Substitutions in an antibody against a PPC domain-containing protein

The target is a PPC domain-containing protein from Bacillota, with this sequence: MFFHKFGDTYAIRLERGEELAASLKELCVTERVRLGTLSGLGAMDHVVVGVYDLAEKRFCPNVFDEPLEMTGLEGSVTEREGEPYLHIHASFGRADGSVIGGHLSEARVSATAELFLRALAGRVGRVFDEETGLNLLDFRLEG

The starting antibody Fv, with its heavy chain (HC) and light chain (LC) each numbered sequentially, is: VH: EVQLVESGGGLIQPGGSLRLSCAASGLTISLNPMHWVRQAPGKGLEWVSVLEIDDYTYYADSVKGRFTISRNNSKNTLYLQMNSLRAEDTAIYYCARRLITYLDSWGQGTLVTVSS VL: DIQMTQSPSSVSASVGDRVTITCRASQGIRNSLAWYQQKPGKAPQLLIYAADELRSGVPPRFSGSGSGTDFTLTITSLQPEDFASYYCQQLGKNVELTFGGGTKVEIK

Folding the sequences together gives this model.
């Protein structure tokens, strides 16, 4: 992974074989990014994406092991239990031009990925919500 | 060098509870998908659970509702909380790191015996 | 769900023999298959990933082949340390691991 900070924004290049979620989480830990936005594109050969089942309160993952074009990645960096919490959704084009996507659990870079992380001032936390079973944004960071 | 060391196995009565630990060195548990795999005496390998990088958890049908996978990042330790234990849960329990689609690192295992 | 059918369940062989173990997936998995070796009383260890890629340090007498649904592990000249159990594995669509039933390679 290579990166450089320009103002409040990191320009990031991931290399072949790197895992996207772990690499971004590690960057946020080492650079102490507590709040930010993510965007990017790249080439992948292994992804885990899914859709949340609200009735079962569980994530329904799908594994794709094939050449994929990441046509978009959007995410947030917030704070949970004193650590960076990354929430990422992404879309991927398949060889036949169909698109798959959803909540991103993991993605392996097959050639390169180009990512931007914009660090924001302030802190936003996470709070568990029993009705949805999800960790929701929490704007109350007094302690 | 990656090392995974399981502990917390032992003899327990049916209906009891036990917590397994897996201490890691040479890898960061919060940056890797971490699995539990078990092997009953004289039997094959059976997947039990995974904790994904995004903190979502998944379980084999045979343990859903009874087992909970978790981690403590400051201790770099994976856990398996096993409740309502049954005789068929008797096995050696391994923790393992998944790299992409395969388990490249395994612990030595810890034996759980569920018997009256 | 993808089911893995591994055969044979056991094989008796002599040192120097060629041993072939097969694993069949119920659906295509491209090359996303791993092989593990488990010696008695020890944890499993990765031998082969991506169907045919030897892990560093694995002797060249081990080879993997296949793609799609049919996969083979071959030991071209069996050595005393190769008497063990062997398992194939793939990652299911729901991030669950699926293992083959195993093959015990025994001394004849």
């Amino acid at each position: 992974m290579f990166f450089h900070k320009f103002g409040d924004t990191y320009a990031i290049r991931l290399e072949r074989g790197e895992e996207l979620a772990a690499s971004l989480k590690e960057l946020c830990v080492t650079e102490r990014v507590r709040l930010g936005t993510l965007s990017g594109l790249g080439a992948m050969d292994h992804v885990v994406v899914g859709v949340y089942d609200l009735a079962e309160k569980r994530f329904c993952p799908n594994v794709f092991d094939e050449p994929l074009e990441m046509t978009g990645l959007e995410g947030s960096v917030t704070e949970r239990e004193g650590e960076p919490y990354l929430h990422i959704h992404a879309s991927f084009g398949r060889a036949d031009g169909s698109v798959i996507g959803g909540h991103l659990s993991e993605a392996r870079v097959s050639a390169t990925a180009e990512l931007f992380l914009r660090a924001l001032a302030g802190r936003v936390g996470r709070v568990f919500d029993e009705e949805t079973g999800l960790n929701l944004l929490d704007f109350r960071l007094e302690g | 060098e990656v090392q995974l060391v399981e502990s917390g196995g032992g003899l327990i009565q049916p209906g009891g509870s036990l917590r397994l630990s897996c201490a890691a060195s040479g890898l960061t548990i919060s940056l890797n998908p971490m699995h539990w795999v078990r092997q009953a005496p004289g039997k094959g390998l059976e997947w039990v659970s995974v904790l994904e990088i995004d903190d979502y958890t998944y379980y084999a049908d045979s343990v859903k509702g009874r087992f909970t996978i978790s981690r403590n990042n400051s201790k770099n330790t994976l856990y398996l909380q096993m409740n309502s234990l049954r005789a068929e849960d008797t096995a050696i329990y391994y923790c393992a790191r998944r790299l992409i689609t395969y388990l490249d690192s395994w612990g030595q295992g810890t034996l759980v015996t569920v018997s009256s | 769900d993808i089911q893995m059918t591994q055969s044979p369940s056991s094989v008796s062989a002599s040192v120097g023999d060629r041993v072939t173990i097969t694993c069949r997936a119920s659906q295509g998995i491209r090359n996303s298959l791993a092989w593990y070796q488990q010696k008695p009383g020890k944890a499993p260890q990765l031998l082969i990933y991506a169907a045919d890629e030897l892990r560093s340090g694995v002797p060249p007498r081990f080879s993997g082949s296949g793609s799609g649904t049919d996969f083979t592990l071959t030991i071209t000249s069996l050595q005393p340390e190769d008497f063990a159990s062997y398992y194939c594995q793939q990652l299911g669509k729901n991030v669950e691991l699926t293992f083959g039933g195993g093959t015990k390679v025994e001394i004849k």

All structures and binding effects described here are predicted by computer, and none is measured in a laboratory.

What happens when the starting design takes HC S30->Y and HC Y58->K together? The variant comes out far behind in the prediction, with no reliable pose on the target. In the parent, HC S30 in CDR-H1 only grazes target K25, while HC Y58 in CDR-H2 rests against target F59 and P61. Lysine removes that ring and may bring a positive charge near target R58, but this trial cannot divide the blame between the substitutions.

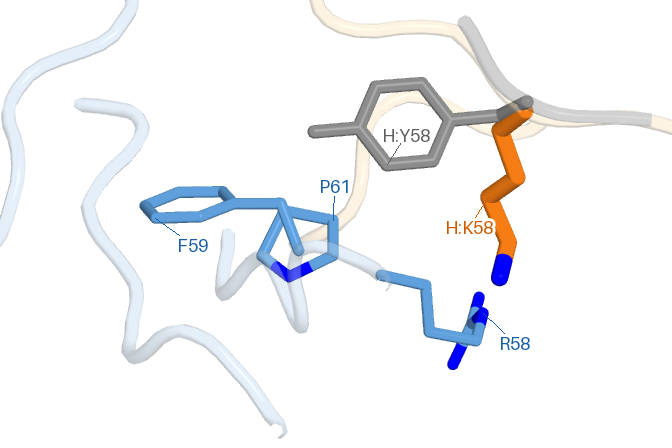
HC Y58->K is overlaid on the parent's pose near target R58, F59 and P61, with the old side chain gray, the new one orange and target residues blue. The close-ups each come from a single predicted structure, whose polar contacts are dashed; the description keeps to bonds found in a majority of the models.

How does HC S30->W fare alongside HC R98->H? The pair comes out behind in the prediction. The tryptophan lies against target K25 and V29, and its backbone forms a hydrogen bond to K25. In CDR-H3, however, HC R98 gives up a salt bridge with target E106, which the shorter, mostly uncharged histidine hardly reaches. That loss may outweigh the new contacts, though neither substitution is tested alone.

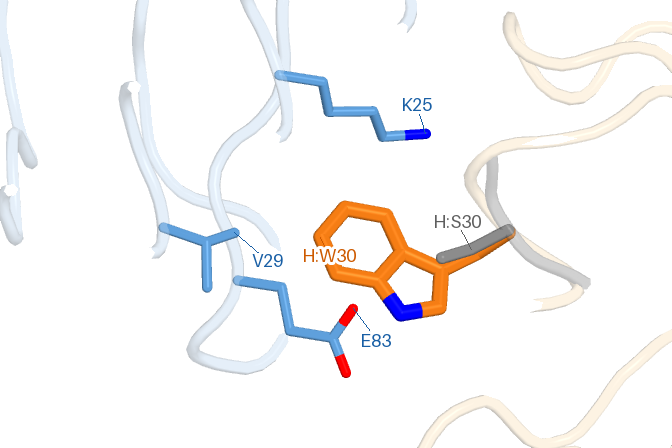
HC S30->W is shown with target K25, V29 and E83.

What does HC Y58->F do? It puts the design far behind in the prediction, and no dependable pose emerges. Phenylalanine keeps the ring that meets target F59 and P61 and lacks only the hydroxyl. That small polar group therefore seems important, although the parent's contacts do not show why.

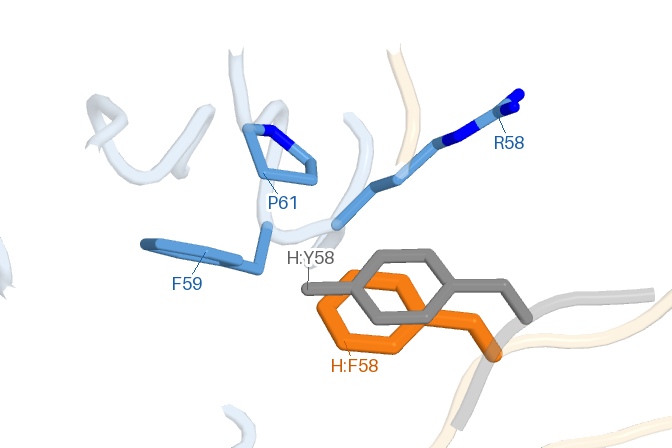
HC Y58->F is shown with target R58, F59 and P61.

What is the effect of HC Y56->V? This trial comes out behind in the prediction. The CDR-H2 tyrosine touches both F59 and H103 of the target, whereas valine keeps only F59. Nearby, HC E52 settles against target E106, acid beside acid. A short side chain that branches close to the backbone may cover this patch less well.

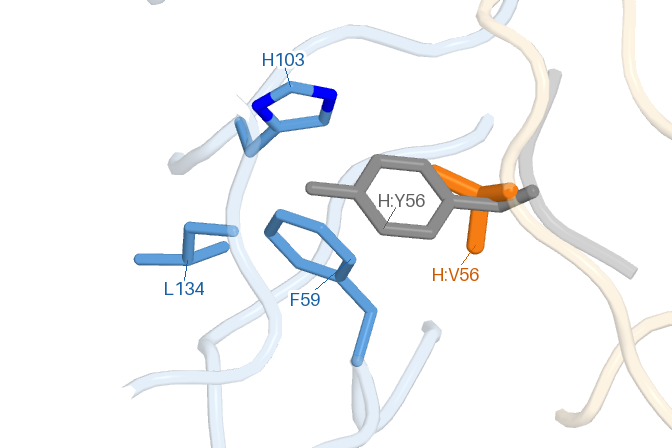
HC Y56->V is shown with target F59, H103 and L134.

How does the design respond to LC V95->Y? It comes out far behind in the prediction, and the antibody shifts on the target. The CDR-L3 valine nestles against target V48 and P61, while tyrosine instead meets F59 and S105 and forms a hydrogen bond to S105. HC D54 loses its own bond to S105, and HC L31 leaves target A22. New contacts with target K25 and Y85 do not compensate, which suggests that the ring is too large for the valine's place.

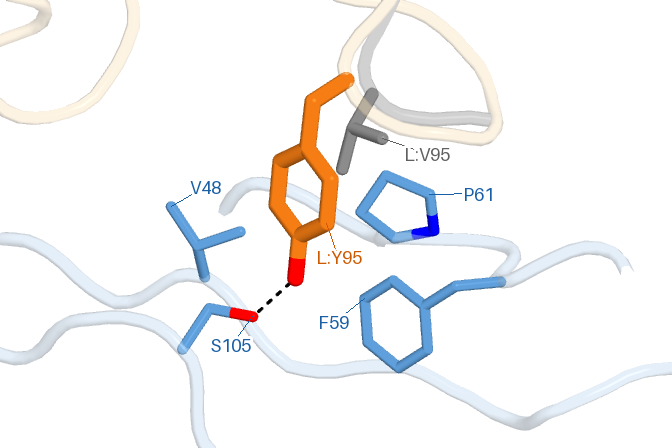
LC V95->Y is shown with target V48, F59, P61 and S105, with the parent overlaid on the variant's pose.

What follows from HC D55->N? The prediction leaves this variant far behind, without a trustworthy pose. In the parent, this CDR-H2 aspartate forms a salt bridge with target R80. Asparagine has nearly the same size and shape but no charge, so the negative charge is probably what the position needs.

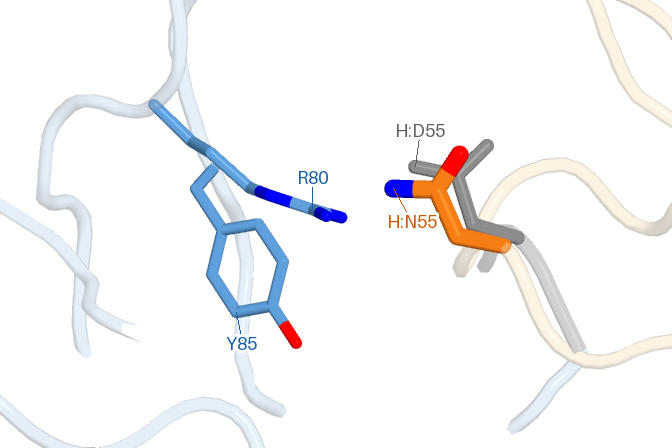
HC D55->N is shown with target R80 and Y85.

Where does LC S32->Y leave the design? It comes out far behind in the prediction, and the model cannot place it with confidence. The CDR-L1 serine makes only glancing contact with target D65, so there is little direct interaction to lose. Tyrosine may simply need more room than the site offers.

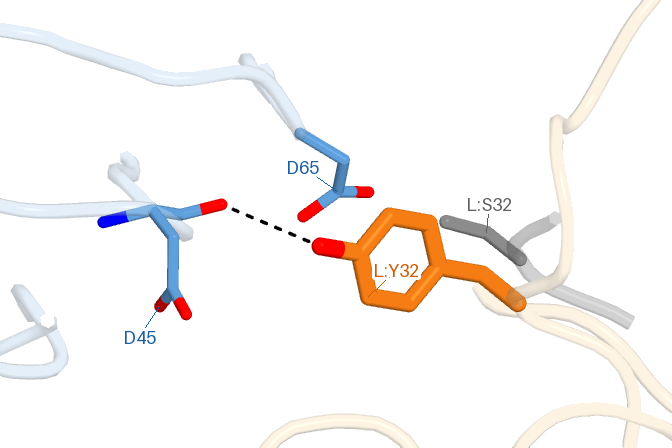
LC S32->Y is shown with target D45 and D65.

How does HC Y58->S compare with the parent? It lands far behind in the prediction, with no convincing pose. Serine has a hydroxyl but lacks the ring that lies on target F59 and P61, and it holds that hydroxyl much closer to the backbone. Together with the phenylalanine result, this suggests that the site needs both the ring and the polar group at its tip.

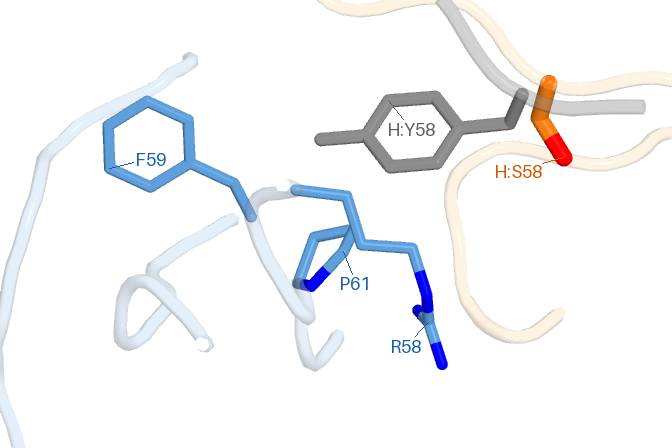
HC Y58->S is shown with target R58, F59 and P61.

What comes of combining HC L31->F with HC Y56->Q? The variant comes out about level in the prediction, and the starting design remains the parent. In CDR-H1, leucine touches A22 and K25 on a target helix, while phenylalanine touches K25 and E26. Glutamine at HC 56 keeps target F59 but not H103, and framework residue HC N73 loses some contact with target E83. The substitutions could each be neutral or could offset one another.

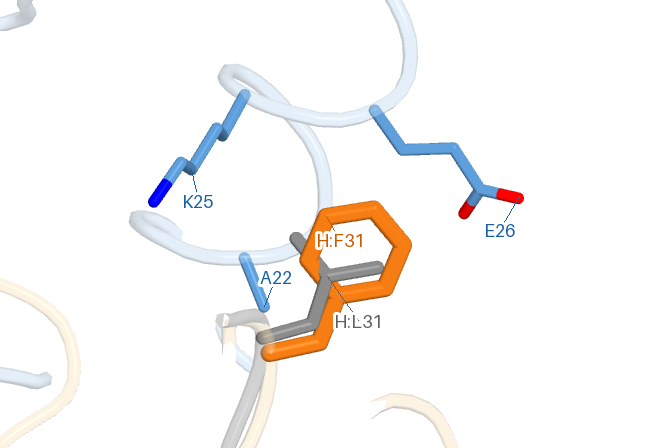
HC L31->F is shown with target A22, K25 and E26.

What about HC Y58->E? The design comes out far behind in the prediction. Glutamate forms a salt bridge with target R58 but gives up the tyrosine's contacts with F59 and P61. The losses spread, as HC Y56 leaves target H103, LC V95 leaves V48, and LC R30 no longer lies against E66. An exposed charge pair is apparently a poor trade for a residue that helps seat both chains.

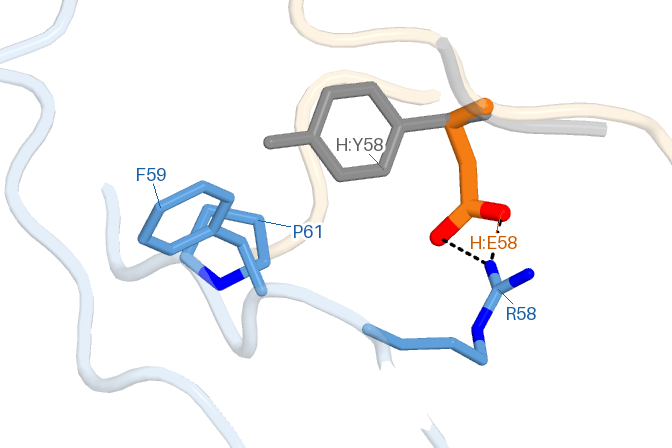
HC Y58->E is shown with target R58, F59 and P61.

What does HC I100->V bring? It comes out ahead in the prediction, and the variant becomes the new parent. At this CDR-H3 position, isoleucine and valine both sit against target H46 and R108, so the contacts do not explain the gain. Valine is the same kind of branched, nonpolar residue with one carbon fewer, and it may fit a little more easily.

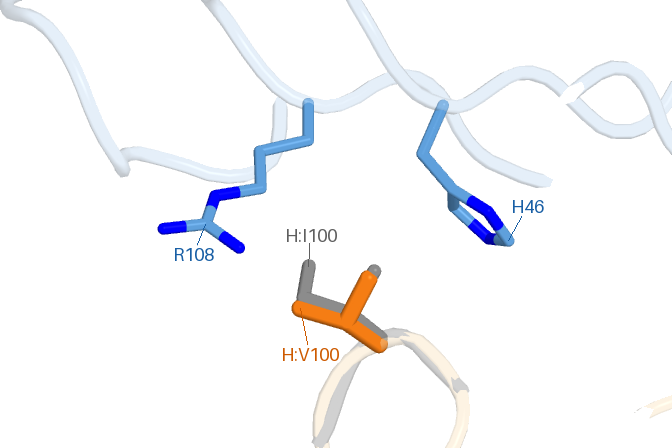
HC I100->V is shown with target H46 and R108.

With HC V100 in place, how does HC Y58->F fare? Once more it comes out far behind in the prediction and yields no reliable pose, whereas the parent's tyrosine still lies on target F59 and P61. Seeing the same result in a second background strengthens the inference that the hydroxyl matters.

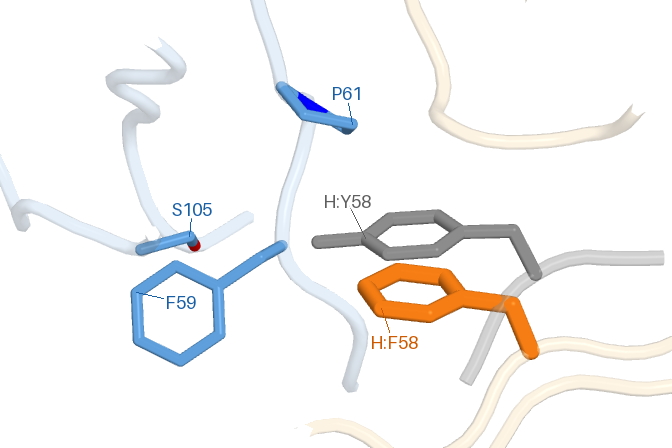
HC Y58->F is shown with target F59, P61 and S105.

What is the result of HC D54->P? The variant falls far behind in the prediction, and its placement on the target is uncertain. The CDR-H2 aspartate forms hydrogen bonds with H103 and S105 on a target strand and sits close against S105. A proline side chain cannot make those bonds, and its ring restricts the backbone, so it may also distort the loop that carries HC D55.

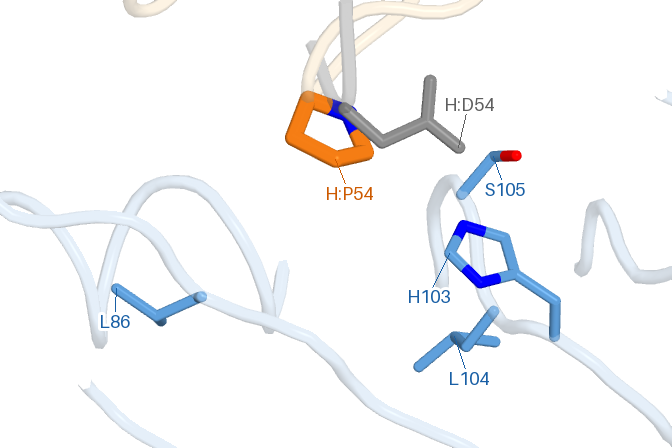
HC D54->P is overlaid on the parent's pose near target L86, H103, L104 and S105.

How do HC Y56->L and HC T101->N do together? They come out ahead in the prediction, and both are carried forward. In this parent, HC Y56 touches target Y52, F59 and H103, and leucine keeps only F59. In CDR-H3, HC T101 merely brushes target H46 and D65, while asparagine forms a hydrogen bond to D65. Elsewhere, HC L31 gains contact with target E26, HC I53 with A22, and HC E52 with E106.

The longer reach of the asparagine amide is a plausible source of the gain, but neither substitution is isolated. Valine, glutamine and leucine at HC 56 all lose target H103 in trials with different outcomes, so that contact alone does not decide the result.

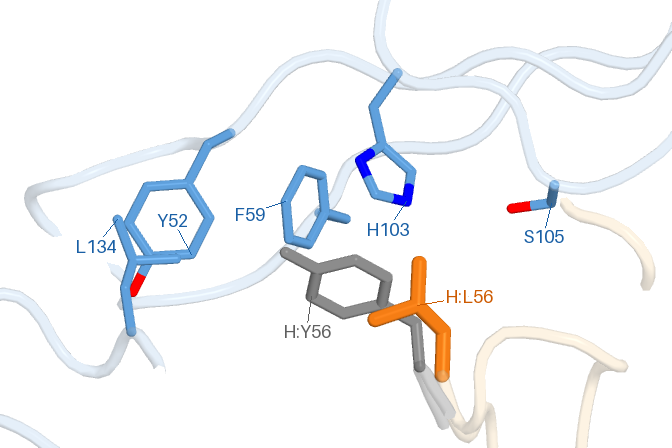
HC Y56->L is shown with target Y52, F59, H103, S105 and L134.

What changes with HC E52->L? The design comes out ahead in the prediction and takes over as the parent. The CDR-H2 glutamate presses against target E106, placing like charges together, whereas leucine is neutral and only skims S105 and E106. HC Y58 gains a hydrogen bond to the backbone of target F59, while HC I53 loses its contact with A22 and its backbone bond to K25. Relief of repulsion is the likeliest reason for the gain, and the new bond suggests a role for the tyrosine's hydroxyl.

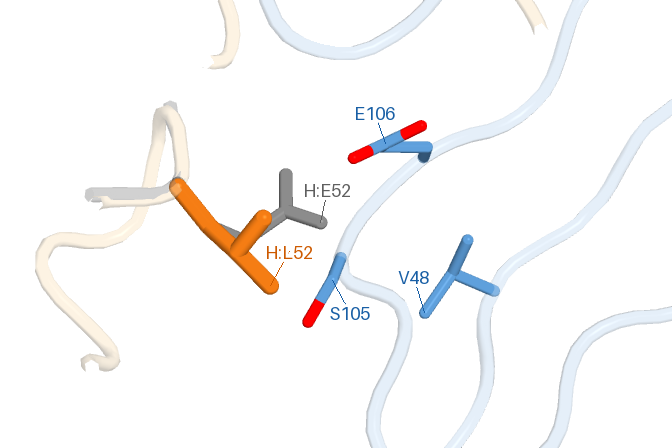
HC E52->L is shown with target V48, S105 and E106.

What if HC R98->G is paired with HC N101->Y? This variant comes out far behind in the prediction. Glycine makes no lasting contact with the target, so the salt bridge to E106 disappears. Tyrosine lies against target H46 but drops the asparagine's hydrogen bond to D65. HC Y58 also loses its bond to target F59, and HC I53 replaces HC L31 against A22. Losing the polar links from CDR-H3 probably hurts, and glycine may loosen the loop, but the individual effects cannot be separated.

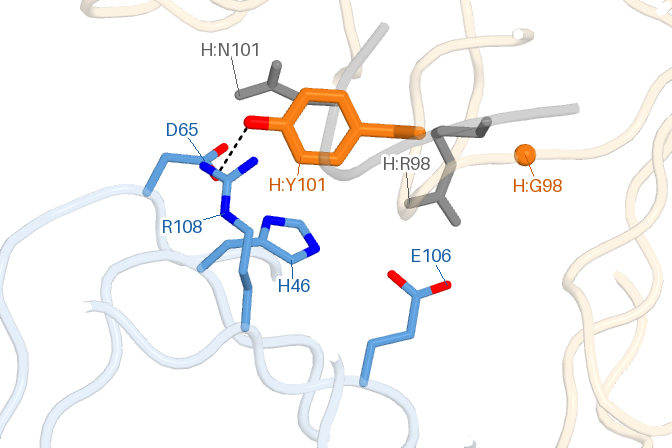
HC R98->G and HC N101->Y are shown with target H46, D65, E106 and R108.

How does LC R30->N turn out? It comes out roughly even in the prediction and is not carried forward. The CDR-L1 arginine lies against target E66 and forms a salt bridge with it, but also sits near the like charge of target R94. Asparagine gives up both attraction and repulsion and forms a hydrogen bond to the backbone of target D65, so the changes may cancel.

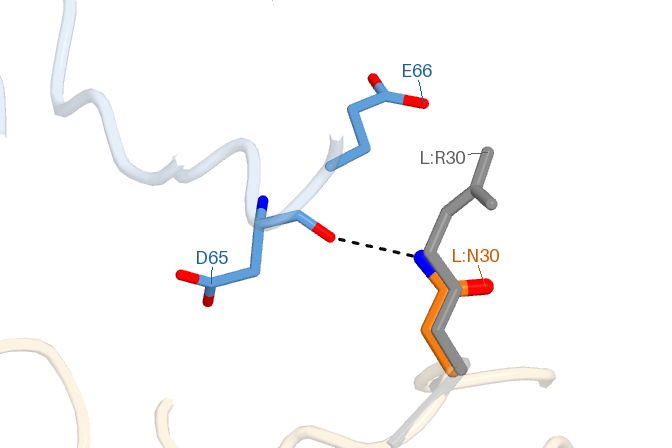
LC R30->N is shown with target D65 and E66.

The best design overall carries HC E52->L, HC Y56->L, HC I100->V and HC T101->N. It comes out far ahead of the starting design in the prediction, with a confidently modelled interface, and its sequence is: VH: EVQLVESGGGLIQPGGSLRLSCAASGLTISLNPMHWVRQAPGKGLEWVSVLLIDDLTYYADSVKGRFTISRNNSKNTLYLQMNSLRAEDTAIYYCARRLVNYLDSWGQGTLVTVSS VL: DIQMTQSPSSVSASVGDRVTITCRASQGIRNSLAWYQQKPGKAPQLLIYAADELRSGVPPRFSGSGSGTDFTLTITSLQPEDFASYYCQQLGKNVELTFGGGTKVEIK

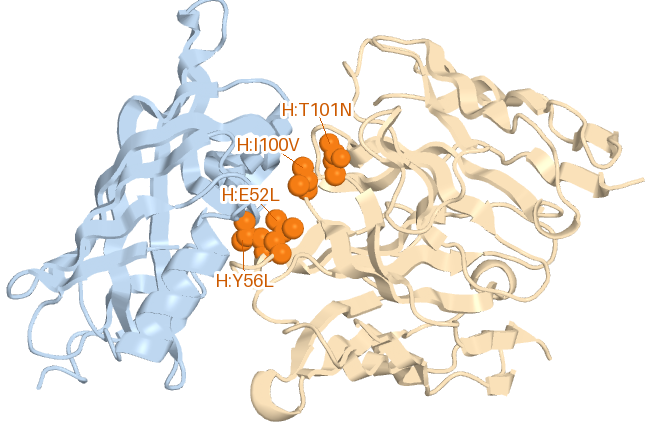
The final complex is shown with the target pale blue, the antibody pale orange and the side chains that differ from the start as orange spheres.

What, then, does this target want from a binder? The predictions favor a CDR-H2 with aspartate at HC 54 to bond with target H103 and S105, a negative charge at HC 55 facing target R80, and tyrosine at HC 58. In the best design, that tyrosine lies against target R58 and P61 and bonds to the backbone of F59, and no replacement tried comes close. HC 52 does better with neutral leucine beside target E106, and HC 56 can meet target F59 with leucine in place of a ring.

In CDR-H3, the predictions favor a compact valine at HC 100 against target H46 and R108. Arginine at HC 98 for target E106 and asparagine at HC 101 for target D65 also look useful, though that evidence comes from paired substitutions. On the light chain, a small nonpolar residue suits LC 95 against target V48 and P61, while LC L91 and the backbone of LC K93 hold target V63. LC 30 accepts arginine or asparagine, and HC L31 covers the target helix at A22, K25 and E26.

The predictions argue against an acid next to target E106, proline at HC 54, a bulky tyrosine at LC 32 or LC 95, and any trade of established contacts, above all those of HC D55 and HC Y58, for a new bond elsewhere.